Biochemist: What are the two sequences?

Structural biologist: The target is a reverse transcriptase/retrotransposon-derived protein RNase H-like domain-containing protein from Araneoidea spiders, possibly just one domain of it: MNPKVKRNLPFHVFCDASQWVYACCIYLRSENEDGVSCQQVQTRSRAAPLKPVTVSRLELLACIIGVRLMKTIKQDPNMEEAITVYWTDSMNTLHWIKNEEEWRVFIINRVREIRNNSSKNEW

The starting design is a 63-residue minibinder: QLVRIEAIARAKDGSTITQSVDVAPERAGGAADFLARKLGRYISILFDYKEDDPPKVEVRIVN

Predicted structure:
């Protein structure tokens, strides 16, 4: 699913949801000969809306939060070129992001935003 | 009225990662389960832990 990246990937962005919560967590990870260190950069958590929304859509919304937060972080010129890896458990979301097939309007609009603010290789 | 759910995952070297969310009280149990499972996974990925060595995650509800 996600490529195993061992070197020089400073941001890890975890995007997850359940029927109760959708959220994004961002960490800086460094690895050297002595081990791994991580710094928590930013988190955003939201209660799922009261209206019925599928978990698959909530997982997509969590990814939207992730790319939006990284866009804000990368407004700092020192971070603009930082390597970023996005993580999602959702195979549907990965499929939507990585494929160019047409989808329903809800999915299309959100996938377009993800693609405009990230690259497929970061997933 | 919302309650805050706080979760802390602790790596073997003592490092921690945390997450919180504010939810309605009736959703607290589900949110707690969500945070515990997800933080456990995140710390395992970040620190490259094997599946047979699960990290410790503590969750509490803050009123």
């Amino acid at each position: 699913m996600n490529p195993k990246v061992k070197r020089n990937l400073p941001f890890h962005v975890f995007c997850d949801a359940s029927q109760w919560v959708y959220a994004c967590c961002i960490y800086l990870r460094s690895e050297n000969e002595d081990g791994v260190s991580c710094q928590q950069v930013q988190t955003r958590s939201r209660a799922a809306p009261l209206k019925p929304v599928t978990v698959s859509r909530l997982e997509l919304l969590a990814c939207i939060i992730g790319v939006r937060l990284m866009k804000t972080i990368k407004q700092d010129p020192n971070m603009e070129e930082a390597i970023t890896v996005y993580w999602t458990d959702s195979m549907n979301t990965l499929h939507w992001i990585k494929n160019e097939e047409e989808w329903r309007v809800f999915i299309i609009n959100r996938v377009r935003e993800i693609r405009n603010n990230s690259s497929k290789n970061e997933w | 009225q919302l309650v805050r759910i706080e979760a802390i995952a602790r790596a073997k070297d003592g490092s921690t990662i945390t997450q919180s969310v504010d939810v309605a009280p009736e959703r607290a149990g589900g949110a707690a389960d969500f945070l515990a499972r997800k933080l456990g996974r995140y710390i395992s990925i970040l620190f490259d832990y094997k599946e047979d060595d699960p990290p410790k995650v503590e969750v509490r509800i803050v009123n």

Biochemist: Where does it sit?

Structural biologist: Mostly on the target's strands. The binder's second strand makes backbone hydrogen bonds to target Gln40 and Ser45, while its first helix runs from target Trp20 past Asp16 and Phe14 to Cys38. All structures here are models, and every binding outcome is predicted from them, not measured. Each step is compared with the parent, the best design so far.

Biochemist: What does D13I/K38Y/R41N do?

Structural biologist: Predicted affinity decreases. Binder Ile13, in a loop, reaches target Gly35 and Ser37. On the helix, Tyr38 hydrogen-bonds to the backbone of target Phe14 and Cys25, but Lys38's salt bridges to target Asp16 and Asp89 disappear, as does Arg41's to Asp89. Removing positive charge beside these acids may be costly, though the mutations aren't separated.

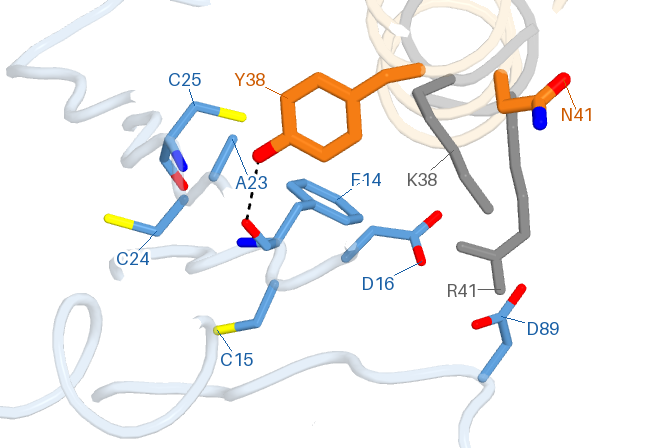
K38Y and R41N near target Phe14, Asp16, Cys25 and Asp89, with old side chains gray, new ones orange and target residues blue. Only one of the repeated predictions is pictured each time, with dashes for its possible hydrogen bonds; some don't hold up in repeat predictions, and the text doesn't count them.

Biochemist: And R41M alone?

Structural biologist: Predicted affinity is essentially unchanged, so the parent stays. Methionine gives up the salt bridge to target Asp89 and finds no lasting contact. That bridge seems dispensable, perhaps because binder Lys38 still pairs with the same acid.

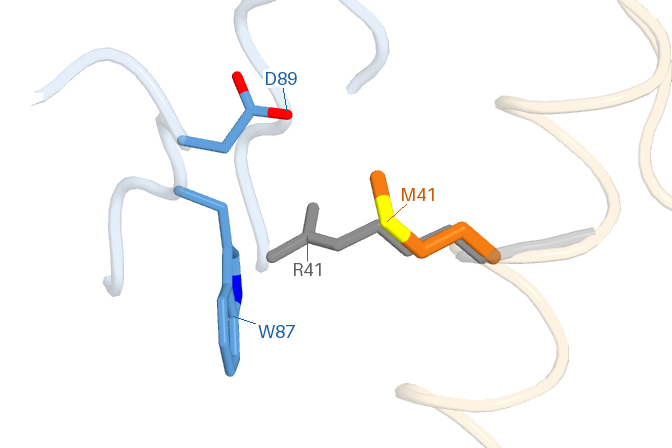
R41M beside target Trp87 and Asp89.

Biochemist: What about F34L, on the same helix?

Structural biologist: The modelled interface holds level, and the mutation isn't kept. Leucine retains the ring's contacts with target Asp16, Ala17 and Val21 but misses Ser18. Binder Gln19 picks up hydrogen bonds to target Tyr27 and Thr43, which may offset that and other lost strand contacts.

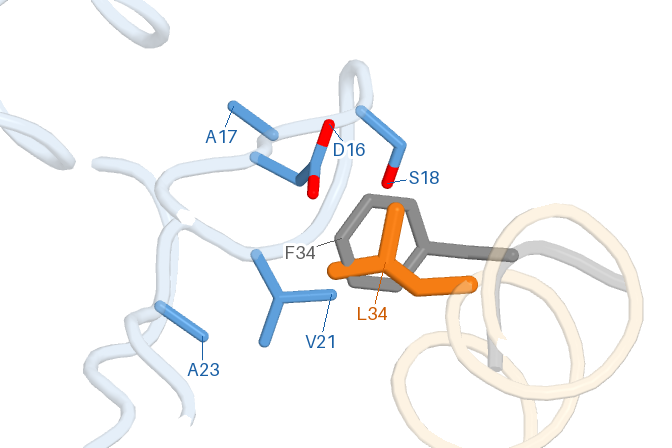
F34L among target Asp16, Ala17, Ser18 and Val21.

Biochemist: How does V23I fare?

Structural biologist: It is predicted to stabilize the complex and becomes the parent. On the binder's second strand, valine only grazes target Val21 and Ala47. Isoleucine's extra carbon lets it rest against Ala47, plausibly filling a small hydrophobic gap. Binder Arg27 also gains a hydrogen bond to the backbone of target Gln19.

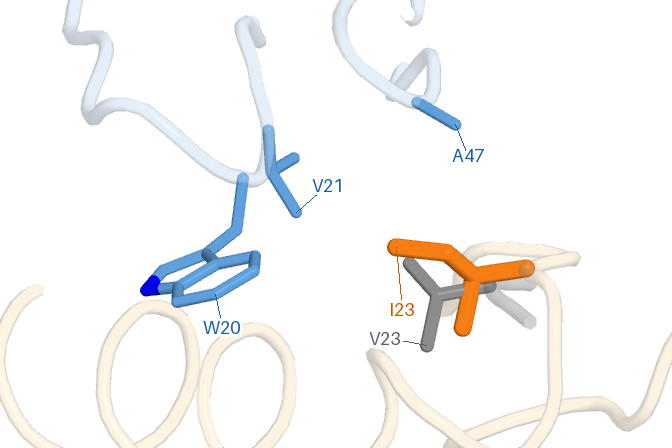
V23I near target Trp20, Val21 and Ala47.

Biochemist: And F34V?

Structural biologist: That gives a predicted loss. Valine touches target Ser18 and Trp20 but leaves Asp16, Ala17 and Val21. It is probably too short to cover the patch under the phenyl ring.

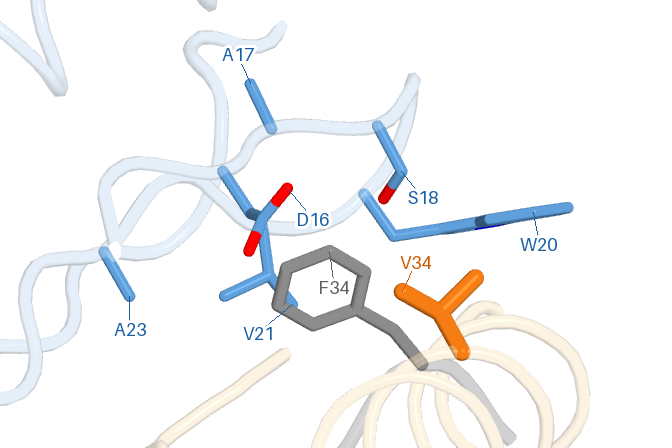
F34V near target Asp16, Ala17, Ser18, Trp20 and Val21.

Biochemist: What happens with I8R/T18S/Q19M?

Structural biologist: Predicted affinity increases, and all three carry forward. Position 8, on the binder's first strand, has no stable target contact either way. On the second, Ser18 keeps the backbone hydrogen bond to target Gln40, while Met19 gives up glutamine's bond to target Ser45 but stays against Cys25. Elsewhere, binder Asp13 engages target Ser37 and Cys38, and Phe34 reaches target Ala23. Nonpolar methionine may suit Cys25, but no single mutation can take the credit.

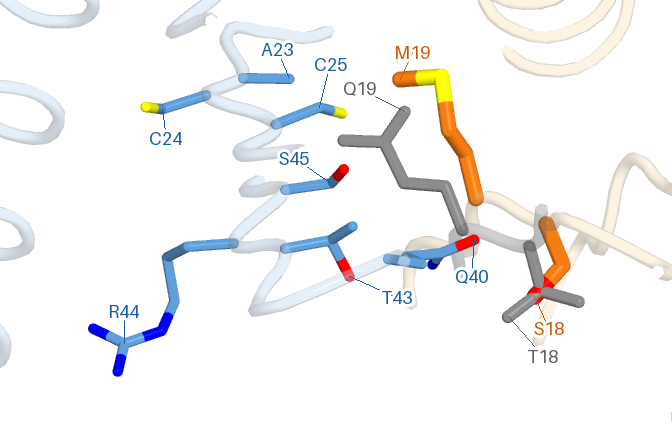
Q19M and T18S near target Cys25, Gln40 and Ser45.

Biochemist: What of F47V, at the helix's end?

Structural biologist: There is no clear predicted change, and Phe47 stays. The ring lies across target Val36, Ser37 and Cys38, whereas valine meets only Cys38. The wider coverage apparently adds little.

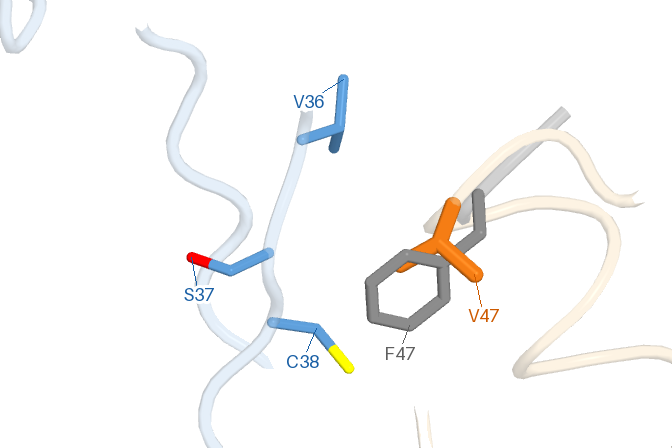
F47V beside target Val36, Ser37 and Cys38.

Biochemist: And R27F/F34A/L39Q?

Structural biologist: The predicted loss is large. The model cannot place this binder reliably, so I can only describe what these helix positions did before. Arg27 hydrogen-bonded to the backbone of target Ala48 and touched Leu50, Phe34 covered the patch around target Ala17, and Leu39 only brushed target Tyr27. Removing the ring is a suspect, but any of them could contribute.

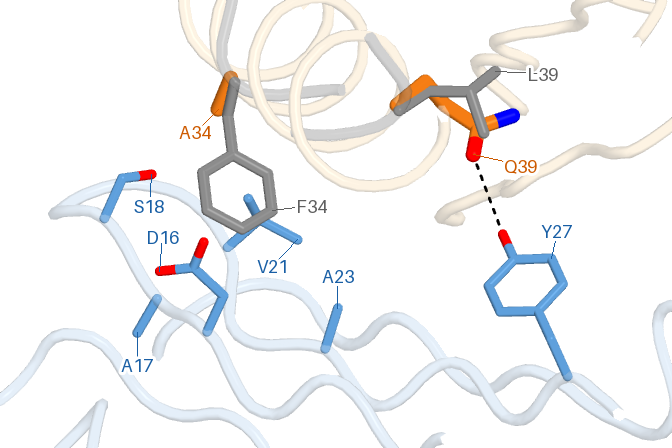
F34A and L39Q near target Asp16, Ala17, Val21 and Tyr27.

Biochemist: How about F47Q?

Structural biologist: Predicted affinity stays about the same, as does the parent. Glutamine trades the ring's packing for a hydrogen bond to the backbone of target Val36. Together with valine, that suggests a tolerant position.

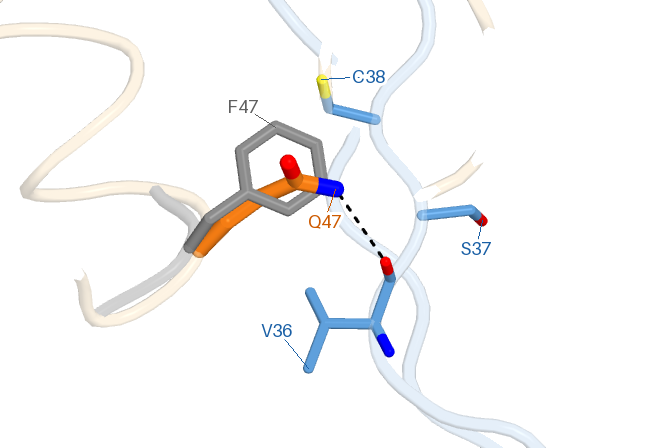
F47Q alongside target Val36, Ser37 and Cys38.

Biochemist: And next door, L46H?

Structural biologist: The modelled interface deteriorates sharply. Histidine touches the same target residues as leucine, His12, Phe14, Tyr27, Arg29 and Cys38, and still hydrogen-bonds to Arg29, so the local contacts don't explain it. A polar ring may fit this largely aromatic pocket poorly. Farther off, binder Tyr42 loses its hydrogen bond to target Asp16, and Met19 leaves target Cys25.

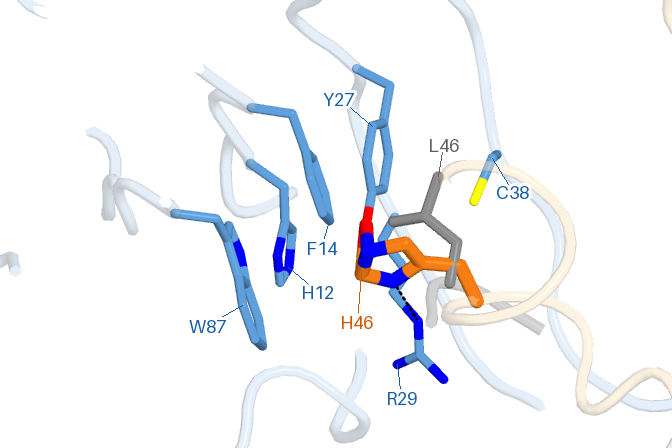
L46H among target His12, Phe14, Tyr27, Arg29 and Cys38.

Biochemist: What does S18A do on the binder's strand?

Structural biologist: It is predicted to be neutral and isn't adopted. The hydrogen bond to target Gln40 comes from the backbone, so it survives without the hydroxyl.

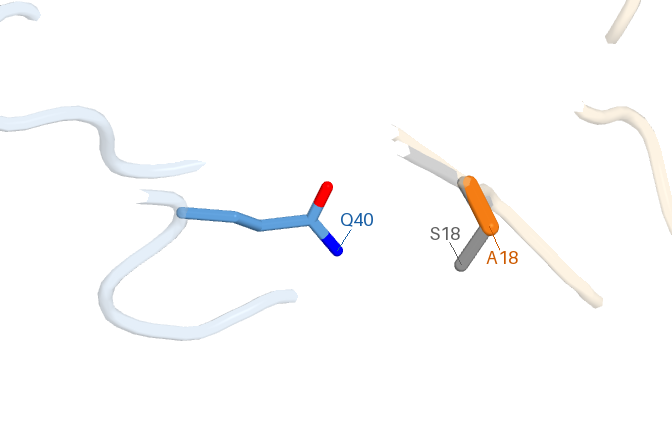
S18A next to target Gln40.

Biochemist: And A31L, on the helix?

Structural biologist: It is predicted to destabilize the complex. Alanine hardly reaches target Trp20 and Val21, and leucine does press on Trp20. But the strand pairing rearranges: binder Asp22 replaces Ser20 in bonding to target Ser45, and Asp13 loses its contacts. The added bulk may disturb how the binder sits.

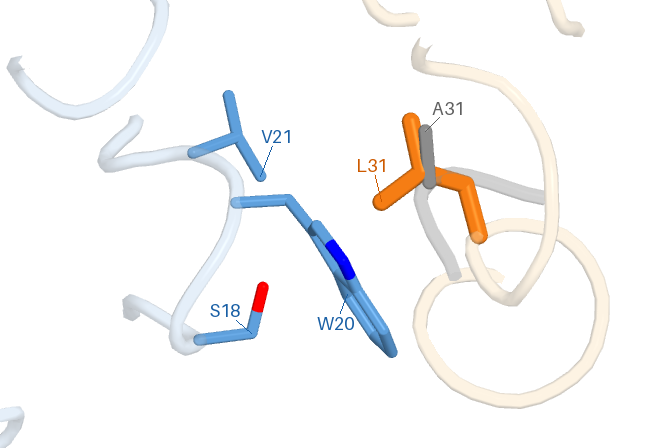
A31L near target Ser18, Trp20 and Val21.

Biochemist: What about A31R?

Structural biologist: Predicted affinity decreases steeply. Arginine reaches target Val21 and hydrogen-bonds to Ser45, but the binder shifts, losing Ser18's backbone bond to target Gln40 and Asp13's contacts. Both replacements suggest there is little room here.

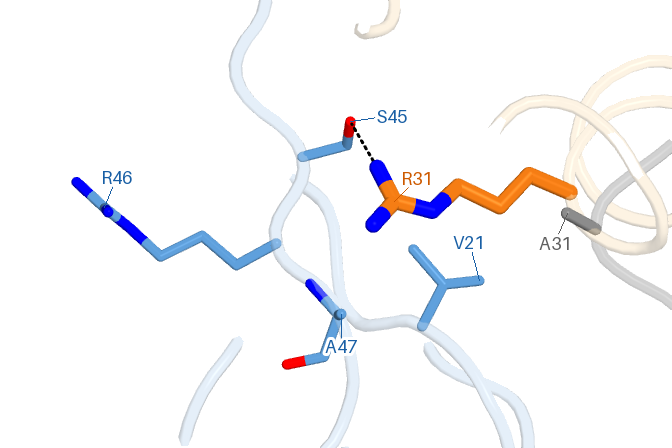
A31R near target Val21, Ser45 and Ala47.

Biochemist: How does F34L do on the current parent?

Structural biologist: This time it brings a large predicted loss. Leucine keeps target Ala17, Ser18 and Val21 but misses Asp16 and Ala23. The binder now has Met19, which cannot make the hydrogen bonds Gln19 gained earlier. That could explain the difference, though other positions have changed too. A mutation tolerated in one background need not be tolerated in another.

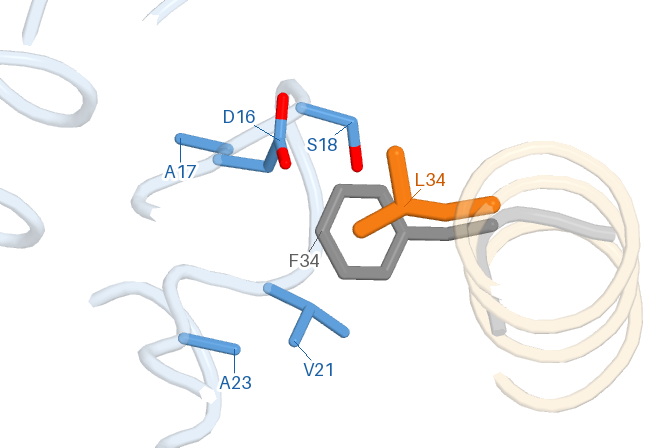
F34L against target Asp16, Ala17, Ser18, Val21 and Ala23.

Biochemist: And S18T/S20T/L46A?

Structural biologist: The modelled interface deteriorates badly. Both threonines preserve the strand's backbone bonds to target Gln40 and Ser45. Ala46 keeps its backbone bond to target Arg29 but vacates the pocket, and binder Tyr42 loses target Asp16. Given the histidine result, I suspect the missing leucine, though this step doesn't isolate it.

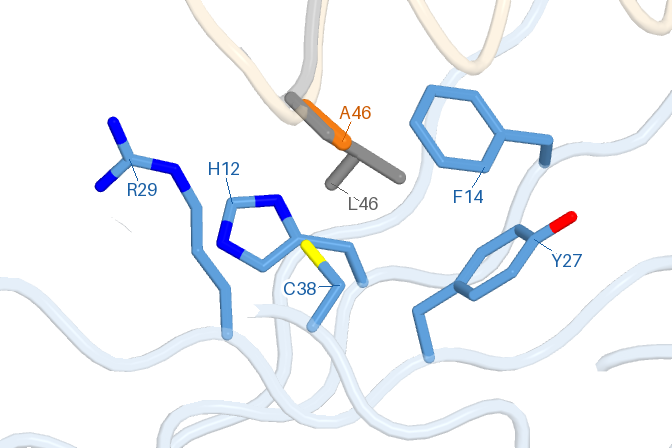
L46A amid target His12, Phe14, Tyr27, Arg29 and Cys38.

Biochemist: What does I17Y do?

Structural biologist: It yields a predicted gain and is kept. On the binder's second strand, isoleucine packs only against target Tyr27. Tyrosine keeps that contact, extends to Cys38 and Gln40, and hydrogen-bonds to the Cys38 backbone. A broad ring with a polar tip seems to suit this mixed surface.

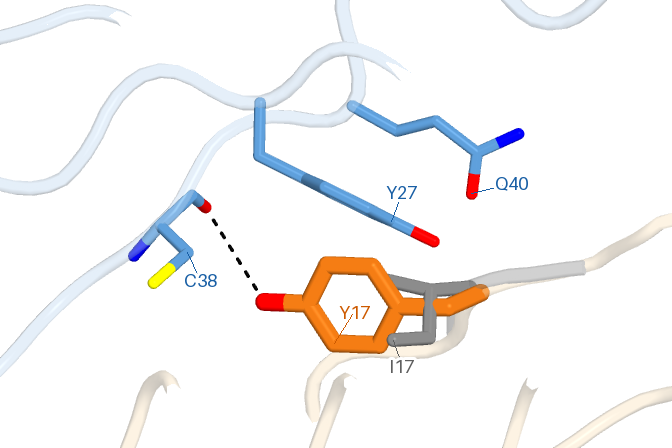
I17Y beside target Tyr27, Cys38 and Gln40.

Biochemist: Which design is best overall?

Structural biologist: The one carrying I8R/I17Y/T18S/Q19M/V23I. Its predicted affinity is far above the start's, and its interface is modelled with confidence: QLVRIEARARAKDGSTYSMSVDIAPERAGGAADFLARKLGRYISILFDYKEDDPPKVEVRIVN

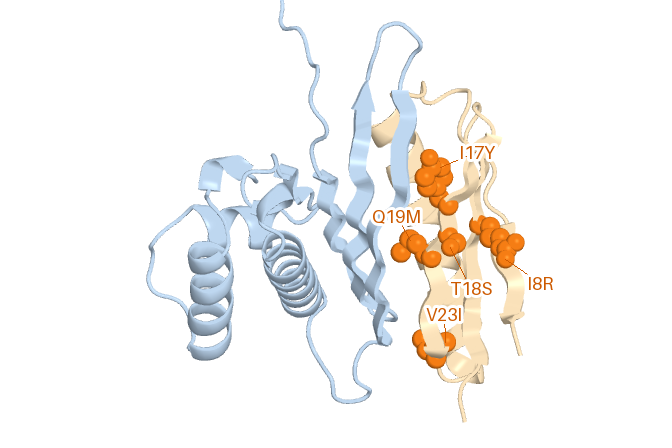
The final complex, with the target pale blue, the binder pale orange and side chains that differ from the start as orange spheres.

Biochemist: So what does this target want from a binder?

Structural biologist: The predictions favor a strand whose backbone bonds to target Gln40 and Ser45, with tyrosine at binder position 17, isoleucine at 23 and possibly methionine at 19. On the helix, they favor Phe34 over the patch around target Ala17, Leu46 in the pocket by target Phe14 and Tyr27, and a small residue at 31. Binder Arg27, Lys38, Tyr42 and Ile45 also line the interface, with Lys38 complementing the target's acids, but none is tested alone. Binder positions 18, 41 and 47 look forgiving. The predictions argue against shrinking Phe34, making position 46 polar or probably tiny, and adding bulk at 31, where new contacts come at the expense of the strand pairing.